Biochemist: The target is an excisionase-family DNA binding domain from Mycobacteriaceae: MTVEANTLAAQIAALITAAQVATTPSPREPLVPTLFTVPEAAKHLRCAESTVWQLLRARELRSTRVGRRRFIPADAITEYLAGMSA

The starting antibody Fv, with heavy (HC) and light (LC) chains each numbered sequentially, is: VH: EVQLLESGPELVRLGASVKVSCKASGYTFTDSEFYWVKQSHGKSLEWIGYIDVEEDKISYNQKFKGKATLTVDKSSSTAFMHLNSLTSEDSAVYYCARQNVLTDNGFTNQYWGQGTSVTVSS VL: DIVMTQAAPSVPVTPGESVSISCRSSKSLTDSEGISYLYWFLQRPGQSPQLLIYRASNRLSGVPDRFSGSGSGTAFTLRISKVEAEDVGVYYCMQDTGDTTTFGGGTKLDVK

Backbone model:
């Protein structure tokens, strides 16, 4: 058994679960950051997916990779929107 | 127009070191991830590691930890692989490959260098 | 590490015939959303490897539609219909699921 492979699978499952929970009211547990795919982030920002990719390349919107998939943390969207209002 | 040009052939002595370069042009260098791949004569491809310039992350094949060191120079848009303590088993063709990590399908923007032959002489 | 196995080291073929090249992995390459992190490369004699198929079944732009990929989990197939003389070379499968990358041993397509 590889501990690293089991740990990664558990991390991915937790991140996906956190993304699902963050679209509904969360109970009293500590919140794992909600992660959005690029299509999901585009929907939340009400823009084209190509616009999200432009924001990522410009380093105006923060993202991270988990394995080979790129995600945008929910707080990165909040930070981006707060920066626009400043 | 994306180009990936590796340094020329190297003939090196046992126990020496070699540094292979991989100069990139085209899309923004810091949007890149670079793979390094070894191919011994008549043998399969072997992944050495990658360096993600966007996130400043490096991952090595466990077999090559301690043998290979991956770096980049952003000012020259060049990725490097350093091999130390060379033995005859290190004689191979070494490829760099590049992909864009800030696009929805980075593999559609994957490019390979022409390969660098490293020959270790006794 | 994930071991990638291509059981056939060589496959002879006559131009115009179809061929299938198999690849197996020691662990599932398919995530919970159905994405398979399996890639097919061709290395023609004297050339660098070139990507043909990404994520098991998606042809790279410019790759002829006689090349098709299929499979999921631990078993994958590259099919080449109506083989042409220029299809000669070694075909490699590769996994890239996250932390490491592993190539299969290669299958040489020996076009007569």
């Amino acid at each position: 058994m590889t501990v690293e492979a089991n740990t990664l699978a558990a991390q991915i499952a937790a991140l996906i679960t956190a993304a699902q929970v963050a679209t509904t009211p969360s109970p009293r547990e500590p919140l794992v950051p909600t992660l959005f795919t690029v299509p999901e982030a585009a929907k939340h920002l009400r823009c084209a997916e190509s616009t999200v990719w432009q924001l990522l390349r410009a380093r105006e919107l923060r993202s991270t990779r988990v394995g080979r998939r790129r995600f945008i943390p929910a707080d990165a969207i909040t930070e981006y929107l707060a920066g626009m209002s400043a | 127009e994306v180009q990936l040009l590796e340094s020329g052939p190297e003939l090196v002595r046992l126990g020496a070191s070699v540094k292979v370069s991989c100069k990139a042009s085209g899309y923004t260098f810091t949007d890149s991830e670079f793979y390094w791949v070894k191919q011994s004569h008549g043998k399969s491809l072997e992944w050495i590691g990658y360096i993600d310039v966007e996130e400043d992350k490096i991952s090595y094949n466990q077999k090559f930890k301690g043998k290979a060191t991956l770096t980049v120079d952003k000012s020259s848009s060049t990725a490097f692989m350093h091999l130390n303590s060379l033995t005859s088993e290190d004689s191979a063709v070494y490829y760099c490959a590049r992909q864009n990590v800030l696009t929805d399908n980075g593999f559609t923007n994957q490019y390979w260098g022409q390969g660098t032959s490293v020959t270790v002489s006794s | 590490d994930i071991v990638m196995t291509q059981a056939a080291p060589s496959v002879p073929v006559t131009p115009g015939e179809s061929v299938s090249i198999s690849c197996r992995s020691s662990k599932s390459l398919t995530d919970s959303e159905g994405i398979s992190y399996l890639y097919w490369f061709l290395q023609r004699p004297g050339q660098s490897p070139q990507l043909l198929i990404y994520r098991a079944s998606n042809r790279l732009s410019g790759v002829p539609d006689r090349f098709s990929g299929s499979g999921s989990g631990t078993a994958f197939t590259l099919r080449i219909s109506k083989v042409e003389a220029e299809d000669v070379g070694v075909y490699y499968c590769m996994q890239d699921t996250g932390d490491t990358t592993t190539f299969g041993g290669g299958t040489k397509l020996d076009v007569k």

Structural biologist: All structures and binding effects here are computed predictions, not measurements.

Biochemist: Classify the predicted effect of LC D31N/I35F on affinity: enhancing, neutral or detrimental?

Structural biologist: Strongly detrimental. LC Ile35 rests against target Arg69, which LC Asp31 grazes. Losing charge or adding bulk there may be costly, but the candidate has no reliable placement to inspect.

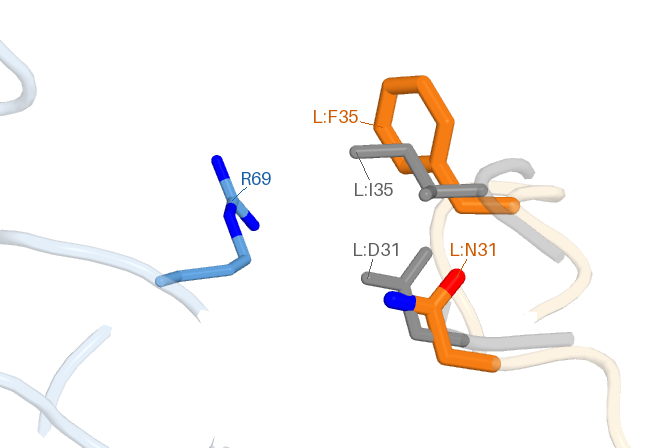
LC D31N/I35F overlaid on the baseline pose near target Arg69, with old side chains gray, new ones orange and target residues blue. These views use one predicted model apiece and draw its polar contacts as dashes; only those that persist from model to model count as bonds in the text.

Biochemist: Should I expect HC E33D/Y50R/D104S with LC G98D to change binding?

Structural biologist: Yes, for the worse, as predicted. HC Glu33 bridges target Arg65 and Arg68. The new pose is uncertain, but aspartate may fall short, and HC Arg50 could repel target Arg68.

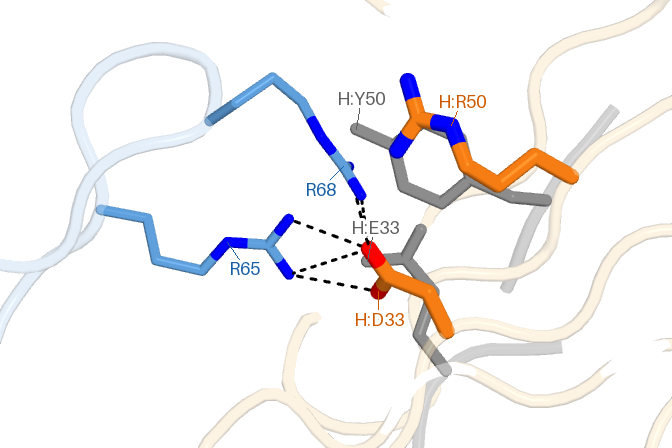
HC E33D/Y50R with target Arg65 and Arg68.

Biochemist: Claim: HC E33W with LC E33Q binds about as well as the baseline. True or false?

Structural biologist: False; predicted binding is worse, with no dependable pose. Both replacements remove acids that pair with target arginines: Arg65 and Arg68 for the HC, Arg69 for the LC.

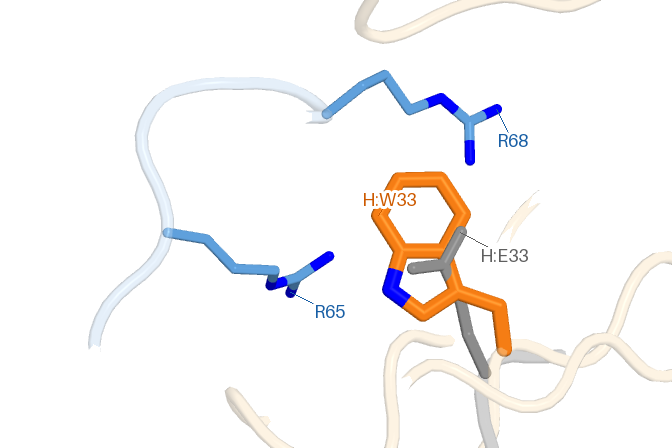
HC E33W with target Arg65 and Arg68.

Biochemist: Would HC N105D/T108E with LC E33D/D96E help or hurt?

Structural biologist: Hurt, by prediction, leaving the docking unresolved. The HC positions have no stable contacts, while the LC replacements resize acids paired with target Arg69 and Arg68. Reach may matter as well as charge.

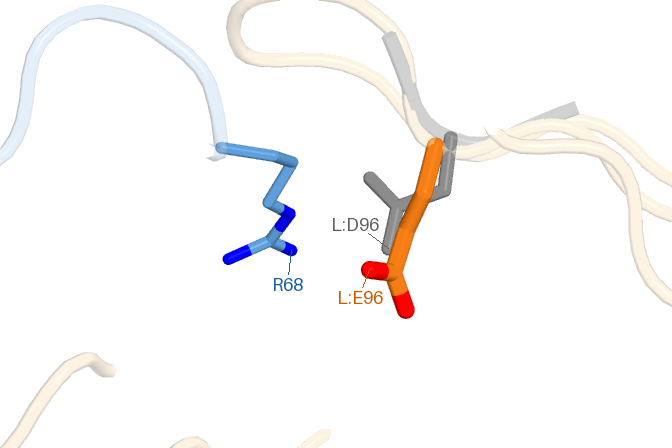
LC D96E overlaid on the baseline pose beside target Arg68.

Biochemist: Verdict on HC Y35F/V101T/L102Y/D104P?

Structural biologist: Predicted beneficial, so this becomes the baseline. HC Tyr102 keeps leucine's contacts with target Arg57 and Arg70, extends onto Leu56 and Arg59, and hydrogen-bonds to Arg59 and Arg70. HC Thr101, shaped like valine but polar, adds another bond to target Arg70.

HC Pro104 still lies against target Trp53, Phe35 loses its bond to target Arg68, and Glu54 switches from target Arg70 to Arg59. The richer CDR-H3 contacts plausibly explain the gain, though no replacement is isolated.

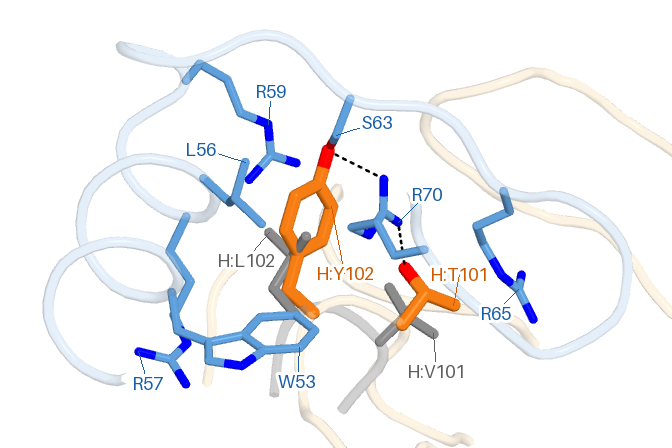
HC V101T/L102Y with target Leu56, Arg57, Arg59, Arg65 and Arg70.

Biochemist: Would you expect HC T101V/Y102L/P104D with LC T101D to loosen the hold?

Structural biologist: Yes, greatly, and the prediction settles on no pose. Reverting the loop removes both hydroxyls serving target Arg70, although the added LC acid could also contribute.

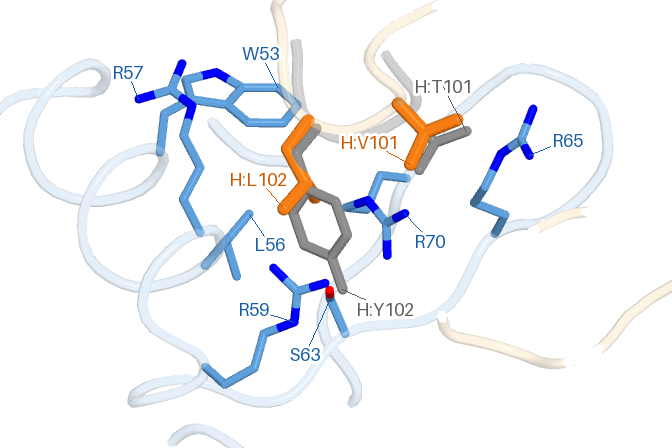
HC T101V/Y102L overlaid on the baseline pose near target Arg57, Arg59 and Arg70.

Biochemist: How would you classify HC D52Q/T101D/P104Y with LC G98L?

Structural biologist: Strongly detrimental to predicted affinity. HC Asp101 gains salt bridges to target Arg65 and Arg70, and LC Leu98 meets target Val66 and Arg69. But HC Gln52 forfeits the bridge to target Arg65, and HC Tyr104 leaves target Trp53 for Ser50. New contacts apparently don't repay those losses.

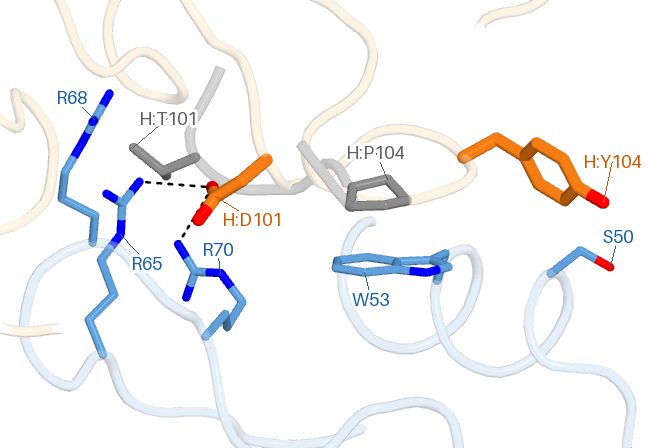
HC T101D/P104Y with target Ser50, Trp53, Arg65 and Arg70.

Biochemist: Should HC D31I/D52S/E55Q with LC G98V leave binding intact?

Structural biologist: No, predicted binding is much worse. Three HC acids disappear, along with salt bridges to target Arg59 and Arg65 and a bond to Arg65's backbone. LC Val98's new backbone bond to target Arg68 seems poor compensation.

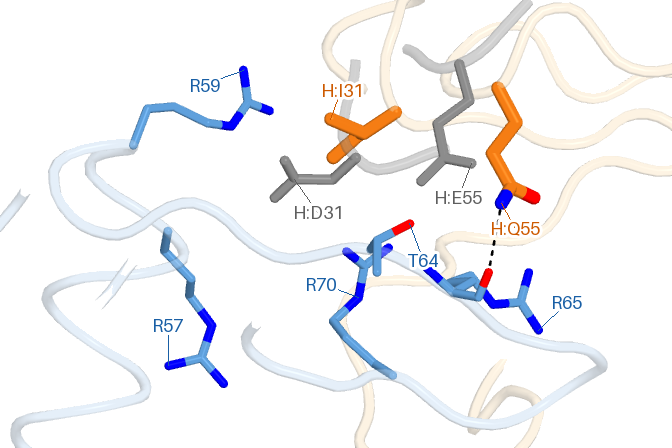
HC D31I/E55Q with target Arg59, Thr64 and Arg65.

Biochemist: True or false: LC D96N/T97Y/T100V/T101S binds about as well as the baseline?

Structural biologist: False; it is predicted to bind better and is carried forward. LC Asn96 trades a salt bridge with target Arg68 for a hydrogen bond, and its backbone bonds to target Arg69. LC Ser101 and Tyr37 gain bonds to target Arg68 and Arg69 respectively, while LC Tyr97 and Val100 make little or no contact. This network may outweigh the lost charge.

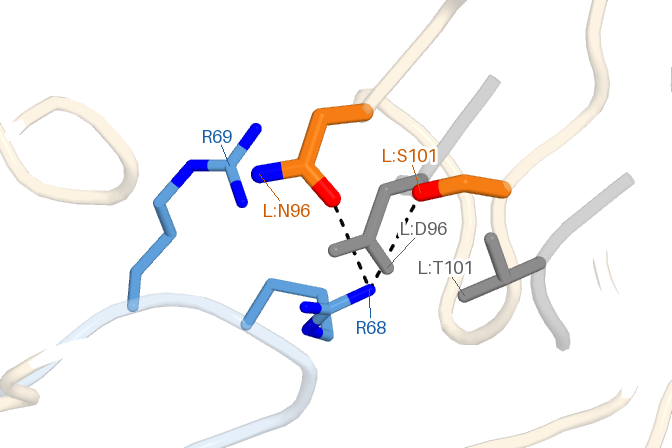
LC D96N/T101S with target Arg68 and Arg69.

Biochemist: Would HC E33S/Y50W with LC Y37F/Y97F help or hurt?

Structural biologist: Hurt badly, the prediction says, with no trustworthy pose. HC Glu33's two salt bridges and LC Tyr37's bond to target Arg69 become impossible, and tryptophan may crowd target Arg68.

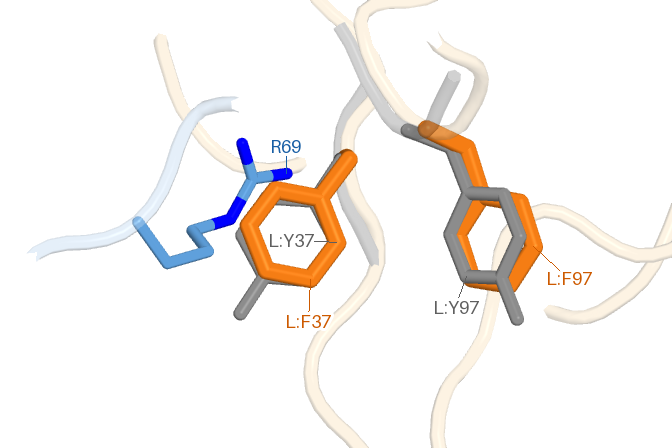
LC Y37F/Y97F overlaid on the baseline pose beside target Arg69.

Biochemist: Your verdict on HC N105D/G106P?

Structural biologist: Beneficial in the prediction, making a new baseline. Contacts hardly explain it: neither old residue holds the target, and HC Pro106 only brushes target Arg65. Proline may stiffen the loop, and aspartate may suit the positive surface.

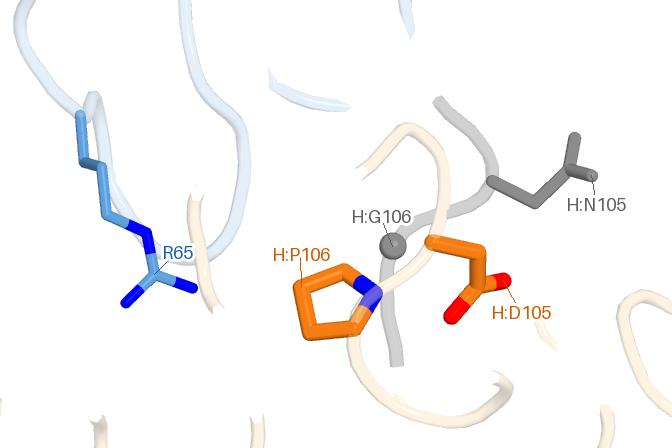
HC N105D/G106P near target Arg65, with the old binder overlaid on the new pose.

Biochemist: Would HC D31H/D52M/Y102W with LC N96R loosen the hold?

Structural biologist: Yes, sharply, as modelled, and placement is unclear. The acids pairing with target Arg59 and Arg65 vanish, HC Tyr102's hydroxyl goes, and a positive charge arrives where LC Asn96 meets target Arg68.

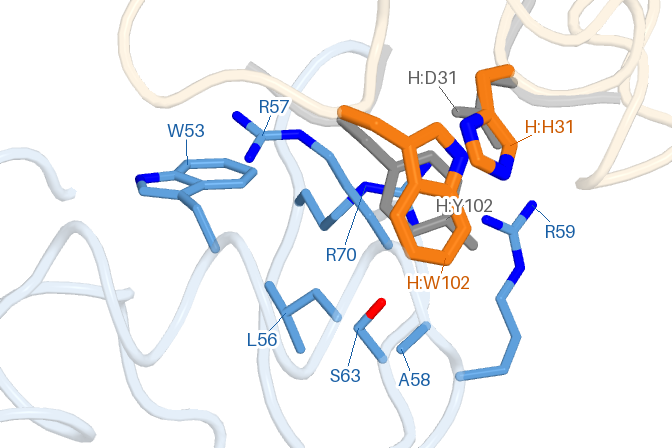
HC D31H/Y102W overlaid on the baseline pose near target Arg57, Arg59 and Arg70.

Biochemist: Is HC E55L/Y102F enhancing, neutral or detrimental?

Structural biologist: Predicted detrimental. Both replacements preserve packing but lose a hydrogen bond, HC Leu55 to target Arg65's backbone and HC Phe102 to target Arg70. The pose shifts and salt bridges rearrange, suggesting these polar groups help position the binder.

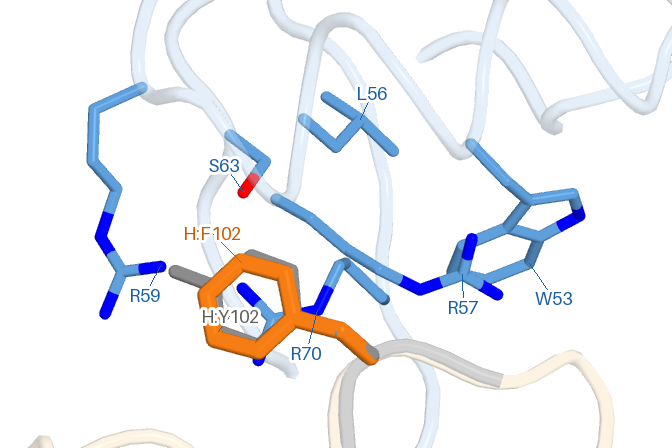
HC Y102F with target Leu56, Arg57, Arg59 and Arg70.

Biochemist: Should I expect HC E55F/T103G with LC N96D/Y97T to change binding?

Structural biologist: Yes, it is predicted to weaken. HC Phe55 covers target Thr64 and Arg65 but loses the backbone bond. LC Asp96 regains its bridge to target Arg68, yet backbone bonds from LC 96 and 99 to target Arg69 and Arg68 disappear, perhaps costing more.

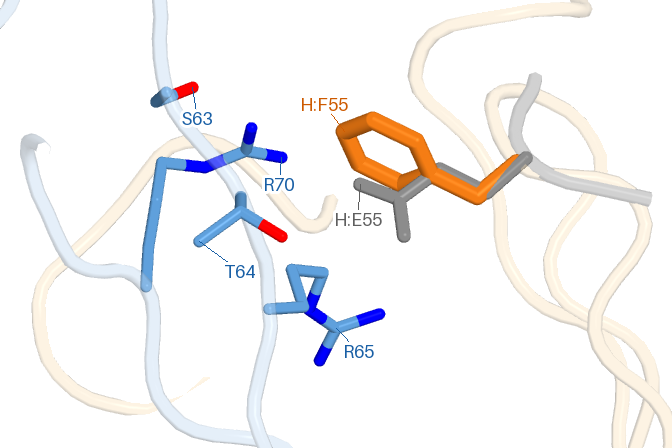
HC E55F with target Thr64 and Arg65.

Biochemist: Claim: HC T101D/P104V with LC I35Y/D99E matches the baseline. True?

Structural biologist: False; modelled binding is far worse, without a credible pose. The replacements may disturb HC Thr101's bonds to target Arg70, HC Pro104's fit against target Trp53, or LC Asp99's backbone bond to target Arg68.

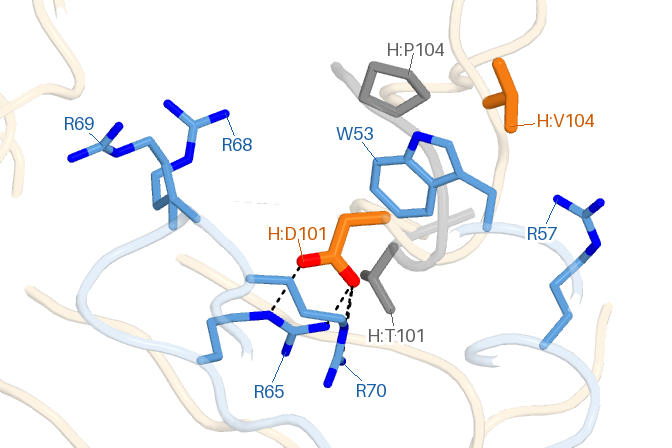
HC T101D/P104V with target Trp53, Arg65 and Arg70.

Biochemist: Would HC E55D/K57Y/Y102D with LC Y97R help or hurt?

Structural biologist: Hurt considerably, by prediction. No pose is convincing, but aspartate probably cannot replace HC Tyr102's broad packing, and LC Arg97 could repel target Arg69.

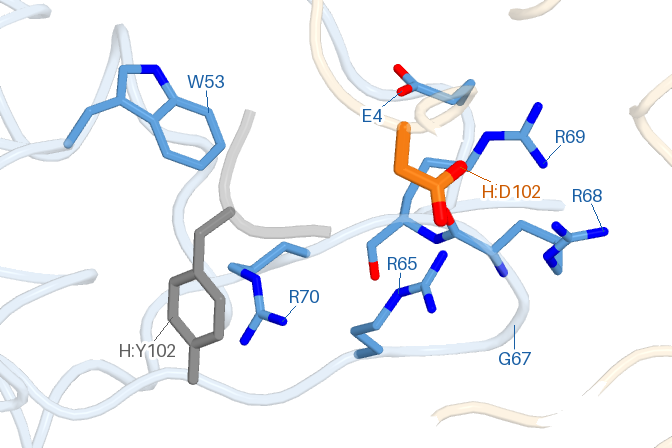
HC Y102D overlaid on the baseline pose, with target Trp53, Arg65 and Arg70.

Biochemist: Verdict on HC Y50G/T101S with LC D31F/Y37W?

Structural biologist: Predicted to be very detrimental. HC Ser101 keeps threonine's contacts, LC Trp37 still meets target Arg69, and LC Phe31 finds target Phe71. However, HC Gly50 removes the ring supporting target Arg68, the pose moves, and HC Glu55 loses its bond to target Arg65. These losses may dominate.

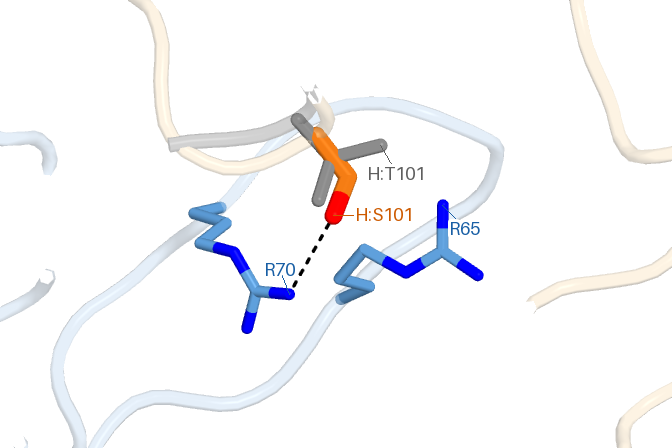
HC T101S with target Arg65 and Arg70.

Biochemist: Would you expect LC D31L/D99W to loosen the hold?

Structural biologist: Yes, the modelled hold loosens. LC 31 is marginal either way. LC Trp99 lies against target Val66 and Gly67 but loses the backbone bond to target Arg68, and LC Asn96 stops packing there. Support for that arginine may matter more than added bulk.

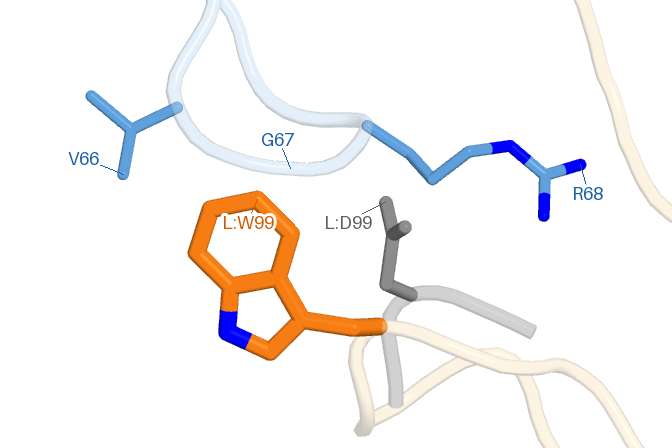
LC D99W with target Val66, Gly67 and Arg68.

Biochemist: Which design comes out best overall?

Structural biologist: The one carrying HC Y35F/V101T/L102Y/D104P/N105D/G106P and LC D96N/T97Y/T100V/T101S. It has a confidently modelled interface and is predicted to bind far better than the start: VH: EVQLLESGPELVRLGASVKVSCKASGYTFTDSEFFWVKQSHGKSLEWIGYIDVEEDKISYNQKFKGKATLTVDKSSSTAFMHLNSLTSEDSAVYYCARQNTYTPDPFTNQYWGQGTSVTVSS VL: DIVMTQAAPSVPVTPGESVSISCRSSKSLTDSEGISYLYWFLQRPGQSPQLLIYRASNRLSGVPDRFSGSGSGTAFTLRISKVEAEDVGVYYCMQNYGDVSTFGGGTKLDVK

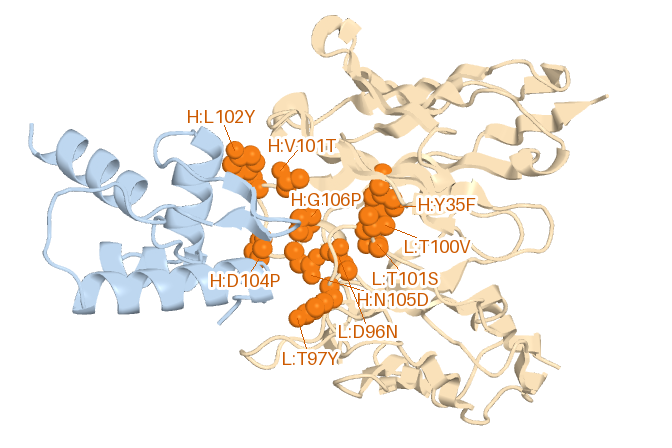
The whole final complex, target pale blue and binder pale orange, with changed side chains as orange spheres.

Biochemist: What does this target want from a binder?

Structural biologist: The predictions favor surrounding its arginines with acids, hydrogen bonds and rings. Keep acids at HC 31 and 54 for target Arg59, HC 33, 52 and 55 for Arg65, with HC 33 also serving Arg68. They favor a small hydroxyl side chain at HC 101 and tyrosine at HC 102 for the target's Leu56, Arg57, Arg59 and Arg70 patch, and proline at HC 104 against target Trp53. Target Arg68 and Arg69 suit rings at HC 50 and LC 37, neutral Asn96 on the LC, and a backbone bond from LC Asp99.

Avoid stripping the HC acids, adding positive charge beside the arginines, or trading hydrogen bonds for hydrophobic bulk, though extra salt bridges guarantee nothing. Because every candidate combines replacements, each individual preference remains an inference.